The target is a bacterial Apea-like HEPN domain-containing protein, possibly just one domain of it.

Target sequence: MEQVAKCKSLVAIFRDDKKMLDGPHAVGFDIEKDKAFHIDVEQCGIRKISITSDVDVSVFDLYALFSRIERLLMLFDGAFISLSEIQLSKSDTVDEKILHSCEEHFMKGRLSYFMSADFCNYSIEKMLGFDSIITADLYCKWENLLDELDVVHQMYLYSLSNSGMTVDIKCAFLIELAEPLVEIVKKHTNFYASLTPGARGTSLKNCLDALITKYGVDIFERELSNDYEKFLSALVNSRVRIMHIKREQKGVYFNGAESVLYALKMSLLYRRIMFEVLGIDEVNYRDNLKKCVSRLDKWNDTLDNFLIKLSK

Starting minibinder: SPRKLSPSEEARLFRALWRIMMSSDATSEEQKEALERTMRDLNASPEDFKAFLKVMGRLSWAALRED

Here is the predicted structure of the unmutated complex.
């Protein structure tokens, strides 16, 4: 078995091509597992994530910590911010060429589930600033939650990526997540007390209903008020239609504009659920969420008004 | 009947609609006027636009990227 390259620190630098990196903002905290790590996040025009240990550690352990912090920030930002470089510290015991090769490897593969390096940044809505929210306790909760989410979180990130797959396919992926999300959420909250038992035997429709009515009332108020049963059926049918595109689909399903809208609303629901499971107080993101939902709810009205204007 | 827009024409419409949706002022007259200019440049009718709305989900998010 070959030995893994080791060093004491990893630094990741982000440069904003969308001007999202305001500041100054900073947070620092320690985590202790088998080894102690110090984590710093700094932001003012650029973002810098630093992970430091007093002893030599595997470069993959440093990268894993970085990746978990980056994913937490992506939840807060509602966007992917361009990573400019990864720097590993020099080591007395590892050739600099090996460390440089590791840096290149991490840059090429960091977003393997998001597809290639042509990944673009999109901002849906920044919900949270990190400097008053992230603590060692929150990070530990996030690390444990990521382990339970596993591929579910990867599918969420993939659904927001600029990969070559279409938006209607990504919308269907987000709809699919309702079944595993019900199982995960009930482990971390009193969710089970308010939901019918047997999510294992419960239809996709029932899982969607449970999540929307528990965590999505303020996201889906328009849909809850306007023939909610038809909306739930459209969510389910839109997932089925993607799998059987040439089969005659009976019932209501999303058109193209609706697929865009509901990919975005389902993404908001996912983020809201993650914030709730992490125990982040709603006061920290409530106003930003309301602004984003208001913008999305005006989507059809804006399009309809524009079409009327063009006809005149 | 609506004509089939090219992938480039579809991407331009998608970006224009995205700018309207992502504007703090969702009813900005400047944003709507930019969409009108886009449709004129494409010689796109209201019927072409309505047909596009039905199929815009077949675009990827990458279409939002300007080159």
């Amino acid at each position: 078995m070959e030995q893994v390259a080791k060093c004491k620190s990893l630094v990741a630098i982000f440069r904003d091509d969308k001007k999202m990196l305001d500041g100054p903002h900073a947070v620092g905290f320690d985590i202790e597992k088998d080894k102690a790590f110090h984590i710093d996040v700094e932001q003012c025009g650029i973002r810098k994530i630093s992970i430091t240990s007093d002893v030599d550690v595997s470069v993959f352990d440093l990268y894993a910590l970085f990746s978990r912090i980056e994913r937490l920030l992506m939840l807060f930002d509602g966007a992917f911010i361009s990573l400019s470089e990864i720097q590993l510290s020099k080591s007395d015991t590892v050739d600099e060429k090996i460390l440089h090769s590791c840096e290149e490897h991490f840059m090429k593969g960091r977003l393997s589930y998001f597809m290639s390096a042509d990944f673009c940044n999109y901002s849906i809505e920044k919900m949270l600033g990190f400097d008053s929210i992230i603590t060692a306790d929150l990070y530990c909760k996030w690390e444990n939650l990521l382990d339970e989410l596993d591929v579910v979180h990867q599918m969420y990130l993939y659904s927001l990526s600029n990969s070559g797959m279409t938006v209607d396919i990504k919308c269907a992926f987000l709809i699919e997540l309702a079944e595993p999300l019900v199982e995960i959420v009930k482990k971390h909250t009193n969710f089970y007390a308010s939901l019918t038992p047997g999510a294992r035997g419960t239809s996709l429709k029932n899982c969607l209903d449970a999540l929307i009515t528990k965590y999505g009332v303020d996201i889906f108020e328009r849909e809850l008020s306007n023939d909610y049963e038809k909306f739930l059926s459209a969510l389910v049918n839109s997932r089925v239609r993607i799998m059987h595109i040439k089969r005659e689909q009976k019932g209501v399903y999303f058109n193209g504009a609706e697929s865009v809208l509901y990919a975005l609303k389902m993404s908001l629901l996912y983020r809201r659920i993650m914030f709730e499971v992490l125990g982040i107080d709603e006061v920290n993101y409530r106003d930003n969420l309301k602004k984003c939902v208001s913008r999305l709810d005006k989507w059809n009205d804006t399009l309809d008004n524009f079409l009327i204007k063009l006809s005149k | 009947s609506p004509r089939k827009l090219s992938p480039s024409e579809e991407a331009r419409l998608f970006r224009a609609l995205w700018r309207i949706m992502m504007s703090s002022d969702a009813t900005s007259e400047e944003q709507k006027e930019a969409l009108e200019r886009t449709m004129r440049d494409l010689n796109a009718s209201p019927e072409d636009f309505k047909a596009f709305l039905k199929v815009m989900g077949r675009l990827s998010w990458a279409a939002l990227r300007e080159d």

Every structure here is predicted, and every binding outcome is inferred from those models rather than measured.

## Variant 1: L35T

With L35T, the binder's predicted association with the target improves. Leu35, in the binder's second helix, rests against target Phe306, and the smaller, more polar threonine does too, so the contacts don't explain the gain. This variant becomes the template, the design that new edits are made on and compared with.

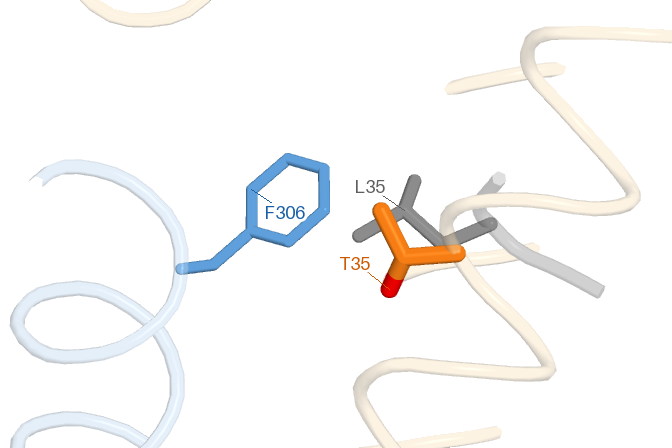
L35T beside target Phe306, with the old side chain in gray, the new one in orange and the target in blue. Only one of the repeated predictions is pictured each time, with dashes for its possible hydrogen bonds; the description keeps to bonds found in a majority of the models.

## Variant 2: M21Y and G57Q

The predicted effect of M21Y and G57Q on binding is strongly negative. In the template, first-helix Met21 nestles against target Leu264 and Trp299, while third-helix Gly57 makes backbone hydrogen bonds with target Val167 and Asp168. The variant has no reliable placement on the target. Either larger side chain could be crowding its site, and both edits are dropped.

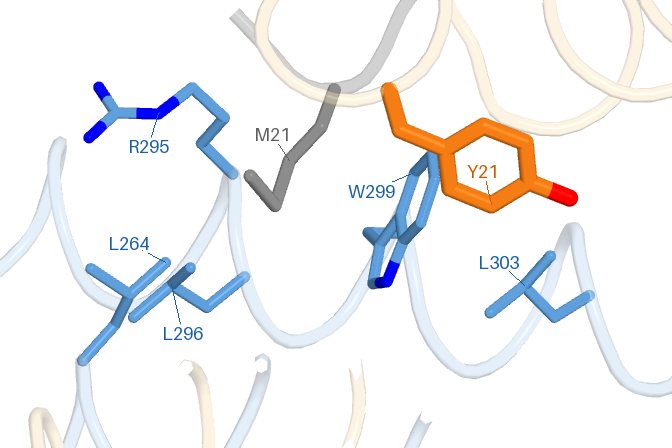
M21Y overlaid on the template's pose, near target Leu264 and Trp299.

## Variant 3: K32M and R65E

Consider K32M with R65E, a pair that leaves modelled binding about the same. In the binder's second helix, Met32 leans on target Phe306, as lysine did. In its tail loop, Glu65 hydrogen-bonds to target Asn162, which arginine only grazed. The new bond brings no clear benefit, and the template stays.

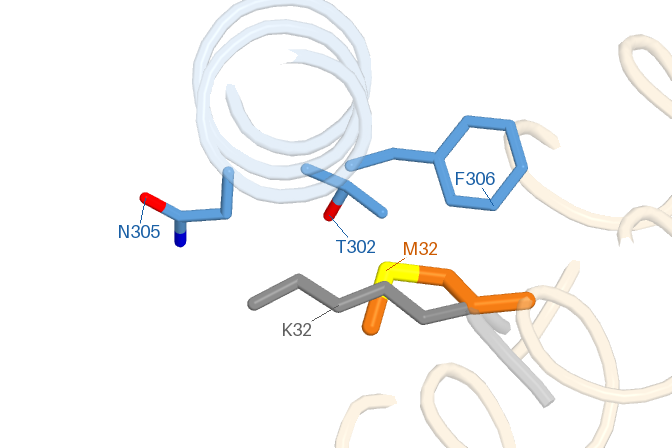
K32M with target Thr302, Asn305 and Phe306.

## Variant 4: M21W and K50Q

M21W and K50Q appear to impair predicted binding severely. Binder Lys50, in the third helix, only skims target Leu307 and Ser311, whereas Met21 sits against target Leu264 and Trp299. Again no convincing complex forms with an aromatic ring at position 21. That suggests the site needs a slim, flexible chain, though neither ring is tested alone. The pair is discarded.

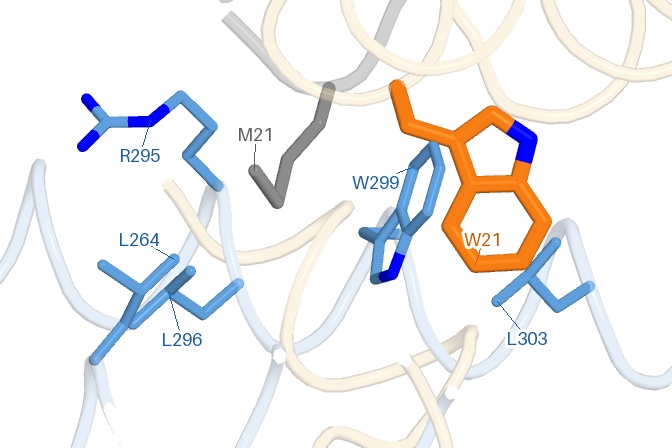
M21W overlaid on the template's pose, near target Leu264, Leu296 and Trp299.

## Variant 5: R65E

Against the template, R65E likely ties on predicted binding. Binder Glu65 again hydrogen-bonds to target Asn162, and binder Arg58 is no longer near the like charge of target Arg241. But contacts with target Phe306 and Leu307 are lost elsewhere, perhaps offsetting those benefits. The template is unchanged.

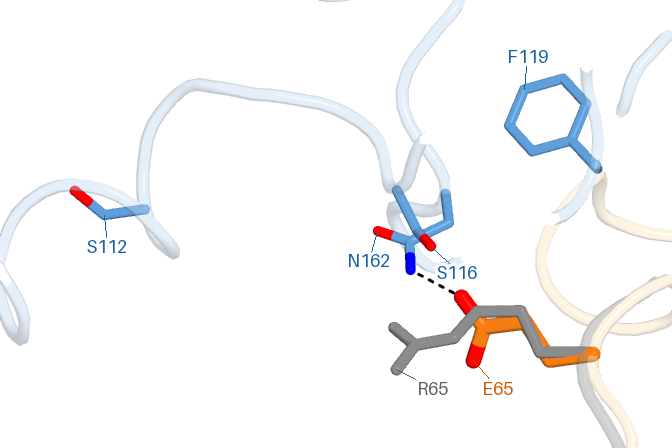
R65E among target Ser112, Ser116, Phe119 and Asn162.

## Variant 6: S28V and A44L

Binding after S28V and A44L is predicted to be stronger. Ser28, in the binder's second helix, hardly reaches target Lys298 and Thr302, while valine settles against target Asp301. Binder loop position 44 makes no consistent contact before or after. Valine's added nonpolar surface is the more visible explanation, but the credit can't be divided. Both edits enter the template.

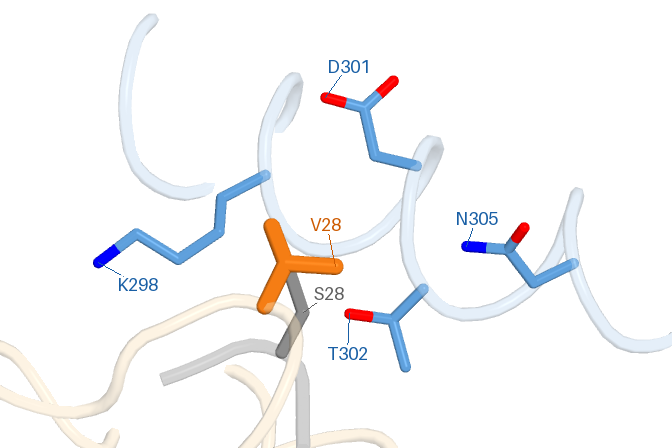
S28V with target Lys298, Asp301 and Thr302.

## Variant 7: K32M

With K32M, the computed association improves. In this template, Lys32 only brushes target Thr302, Asn305 and Phe306. Methionine lies against all of them and target Lys309, which now forms a salt bridge with binder Glu36. An uncharged chain plausibly suits a spot between an aromatic ring and a lysine. Variant 3 showed no gain, so the benefit may depend on the surrounding sequence. Met32 is kept.

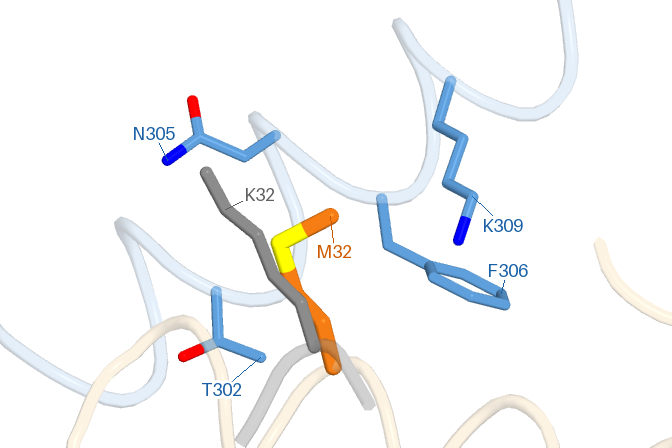
K32M alongside target Thr302, Asn305, Phe306 and Lys309.

## Variant 8: S24F and A62I

The effect of S24F and A62I on modelled binding is sharply negative. Both positions lie in binder loops: Ser24 has a backbone hydrogen bond to target Lys298, and Ala62 lightly touches target Asn162. Bulky hydrophobic replacements might distort either loop, but the variant's placement is too uncertain to tell. Neither is kept.

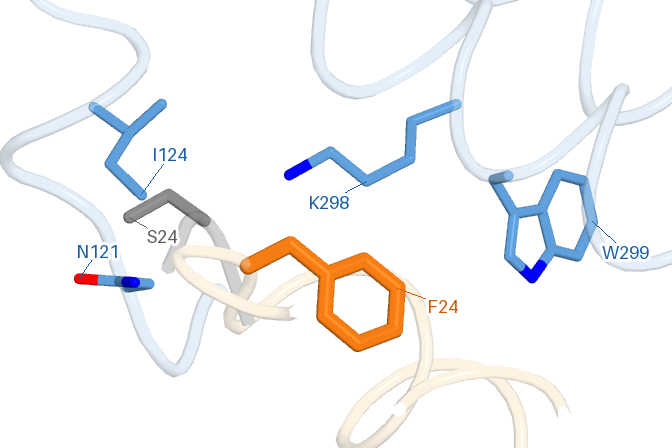
S24F superimposed on the template's pose, near target Lys298 and Trp299.

## Variant 9: F14M

Consider F14M, which worsens predicted binding. Phe14, in the binder's first helix, presses on target Val260, which methionine scarcely reaches. Packing around target Trp299 also shifts, and binder Met21 loses touch with target Leu296. A broad, rigid ring probably covers this hydrophobic spot better than a flexible chain, and Phe14 stays.

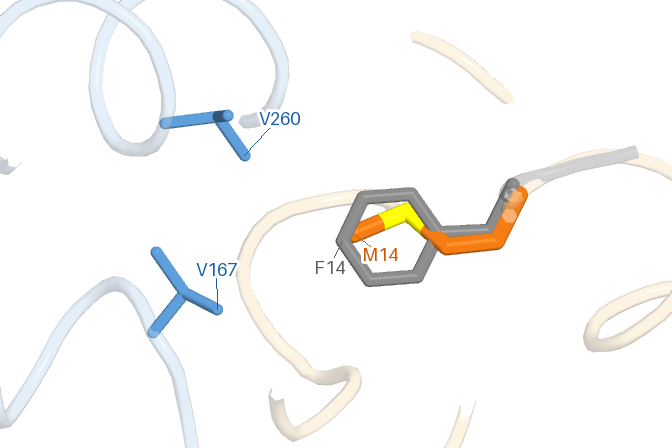
F14M with target Val167 and Val260.

## Variant 10: V28L and K50Y

V28L and K50Y appear to weaken computed binding greatly. In the template, Val28 meets target Thr302, and Lys50 now lies along target Leu307 and Leu310. Leucine's longer reach or tyrosine's wider ring may fit poorly, but there is no trustworthy complex to show which. The template stands.

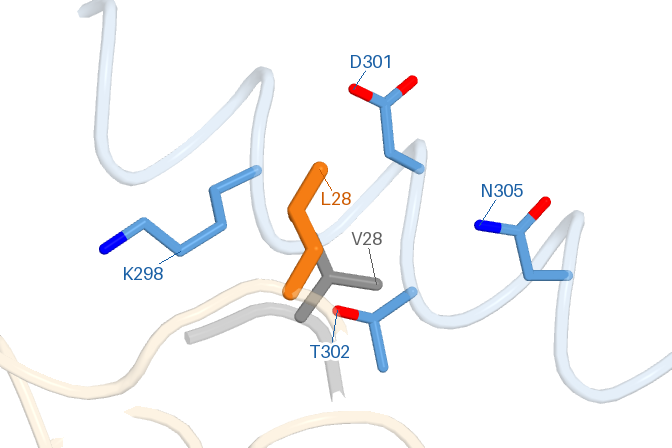
V28L superimposed on the template's pose, near target Asp301 and Thr302.

## Variant 11: L64K

Against the template, L64K loses heavily on predicted binding. Leu64, in the binder's tail, has no stable target contact here, yet with lysine the binder no longer docks convincingly. The contacts don't explain this; the added charge might alter how the tail sits. Leu64 is retained.

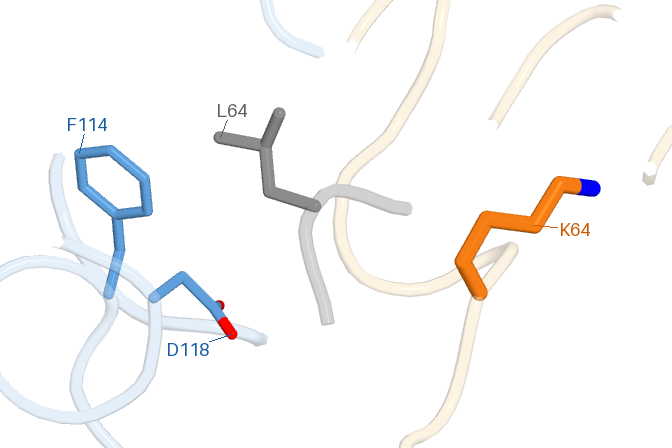
L64K overlaid on the template's pose, near target Phe114 and Asp118.

## Variant 12: G57S and W61L

Binding after G57S and W61L is expected to be much weaker. Trp61, in the binder's tail, contacts target Leu160, Val167, Lys170, Val260 and Leu264 and hydrogen-bonds to the backbone of target Ser159. Leucine picks up target Phe119 but loses Leu160, Val260, Leu264 and the hydrogen bond.

Binder Ser57 preserves glycine's backbone bonds and adds packing. Losing tryptophan's large ring and its NH donor therefore looks the likelier cause, though serine may contribute. Both edits are rejected.

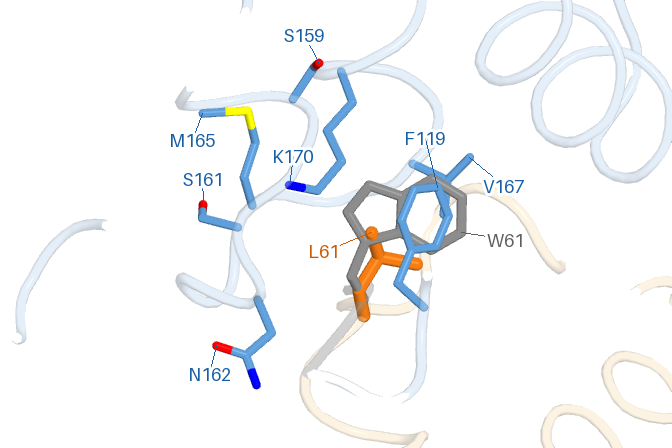
W61L among target Phe119, Ser159, Val167 and Lys170.

## Variant 13: T35I and R65E

With T35I and R65E, the modelled association improves. Binder Ile35 keeps threonine's contact with target Phe306 and also reaches Trp299, giving both rings a nonpolar partner. Binder position 65 trades contact with target Asp118 for Ser116 and Asn162, hydrogen-bonding to the latter. R65E was neutral earlier, which hints that isoleucine matters more, but that was on another template. Both edits carry forward.

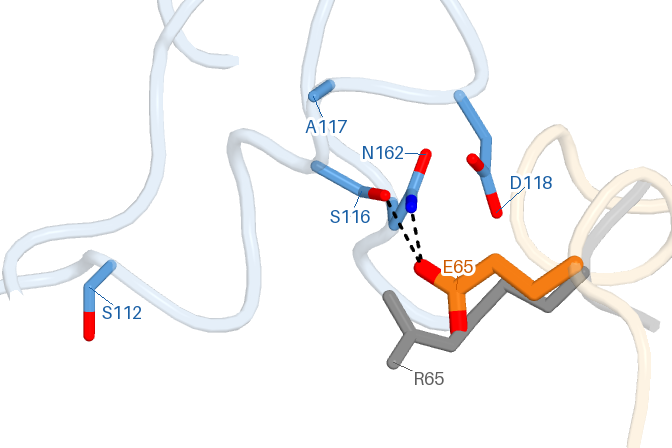
R65E with target Ser116, Asp118 and Asn162.

## Variant 14: M39Y and G57Y

The computed effect of M39Y and G57Y on binding is strongly negative. Met39, in the binder's second helix, rests on target Phe306, and binder Gly57 hugs the backbone of target Val167 and Asp168. No dependable complex emerges. Such a close backbone approach probably leaves little room for tyrosine, though either edit could be responsible. Both are dropped.

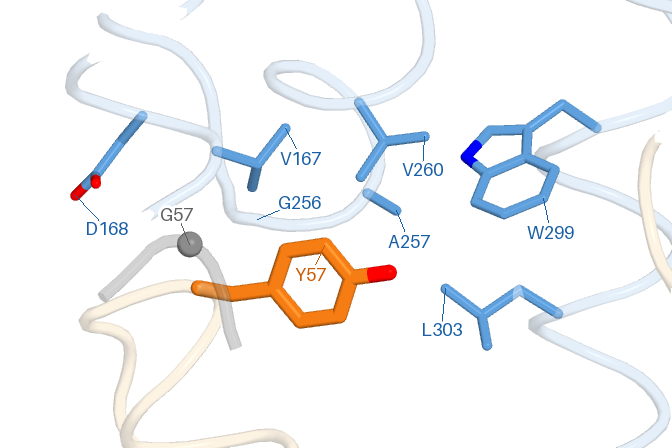
G57Y near target Val167, Asp168, Gly256 and Ala257.

## Variant 15: R58A and L59F

Consider R58A with L59F, which together worsen predicted binding. At the end of the binder's third helix, position 58 only grazes target Thr166 and Asp168 either way. The neighboring loop residue 59 keeps its backbone bond to target Val167. The visible loss is binder Phe14's contact with target Val260, suggesting an indirect shift. The template stays.

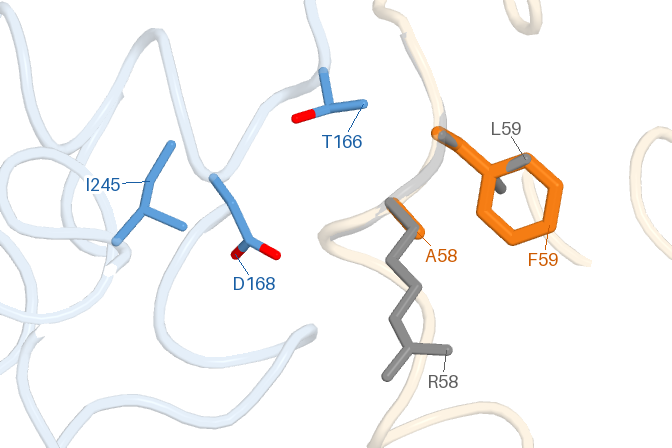
R58A and L59F with target Thr166, Asp168 and Ile245.

## Variant 16: M32K and E65H

M32K and E65H appear to impair modelled binding severely. Binder Lys32 keeps target Asn305 but gives up methionine's contacts with Phe306 and Lys309, possibly through repulsion between the lysines. Binder His65 still hydrogen-bonds to target Asn162, but exchanges Ser116 for packing and a hydrogen bond at Asn121. Variant 7 suggests that losing methionine matters, though histidine may add to the cost. Neither edit is kept.

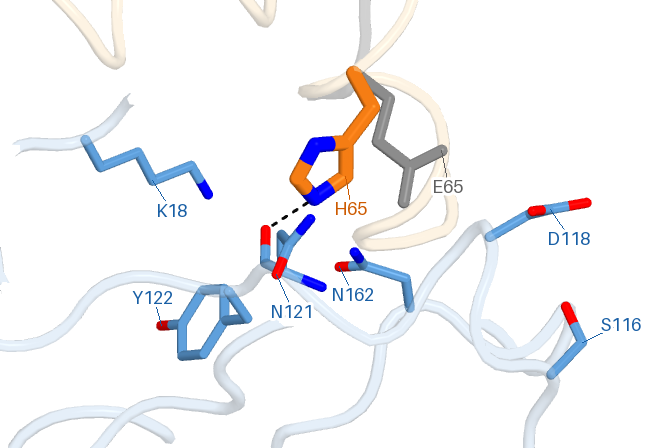
E65H with target Ser116, Asn121 and Asn162.

## What this target wants

The best design is variant 13, predicted to bind far better than the start. Its net edits are S28V, K32M, L35I, A44L and R65E.

Final sequence: SPRKLSPSEEARLFRALWRIMMSSDATVEEQMEAIERTMRDLNLSPEDFKAFLKVMGRLSWAALEED

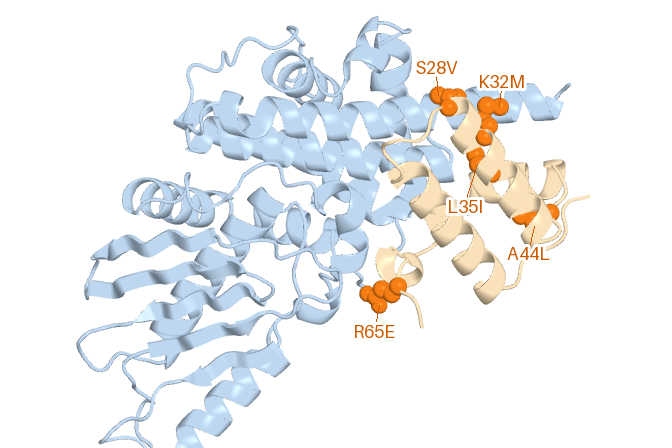
The final complex, with the target pale blue, the binder pale orange and side chains that differ from the start as orange spheres.

The predictions favor moderately sized nonpolar side chains along the target's helical stretch from Lys298 to Leu310. Binder Val28 meets target Lys298 and Thr302, while binder Met32, Ile35, Met39 and Phe49 surround target Phe306. Beside them, the binder's acidic Glu36 pairs with target Lys309.

They also favor keeping the binder's aromatic Phe14 against target Val260, flexible Met21 against target Leu264 and Trp299, and Trp61 for its broad packing and hydrogen bond. Binder Leu53, Lys54, Gly57 and Leu59 bond backbone to backbone with the target, and glycine looks safest at 57. Binder Glu65 offers target Asn162 a polar partner, though it shows no gain alone.

The models argue against methionine at binder position 14 and lysine at 64. With less certainty, because the edits came in pairs, they also disfavor shrinking Trp61, restoring lysine at 32, and placing aromatic rings at 21, 24, 39, 50, 57 or 59.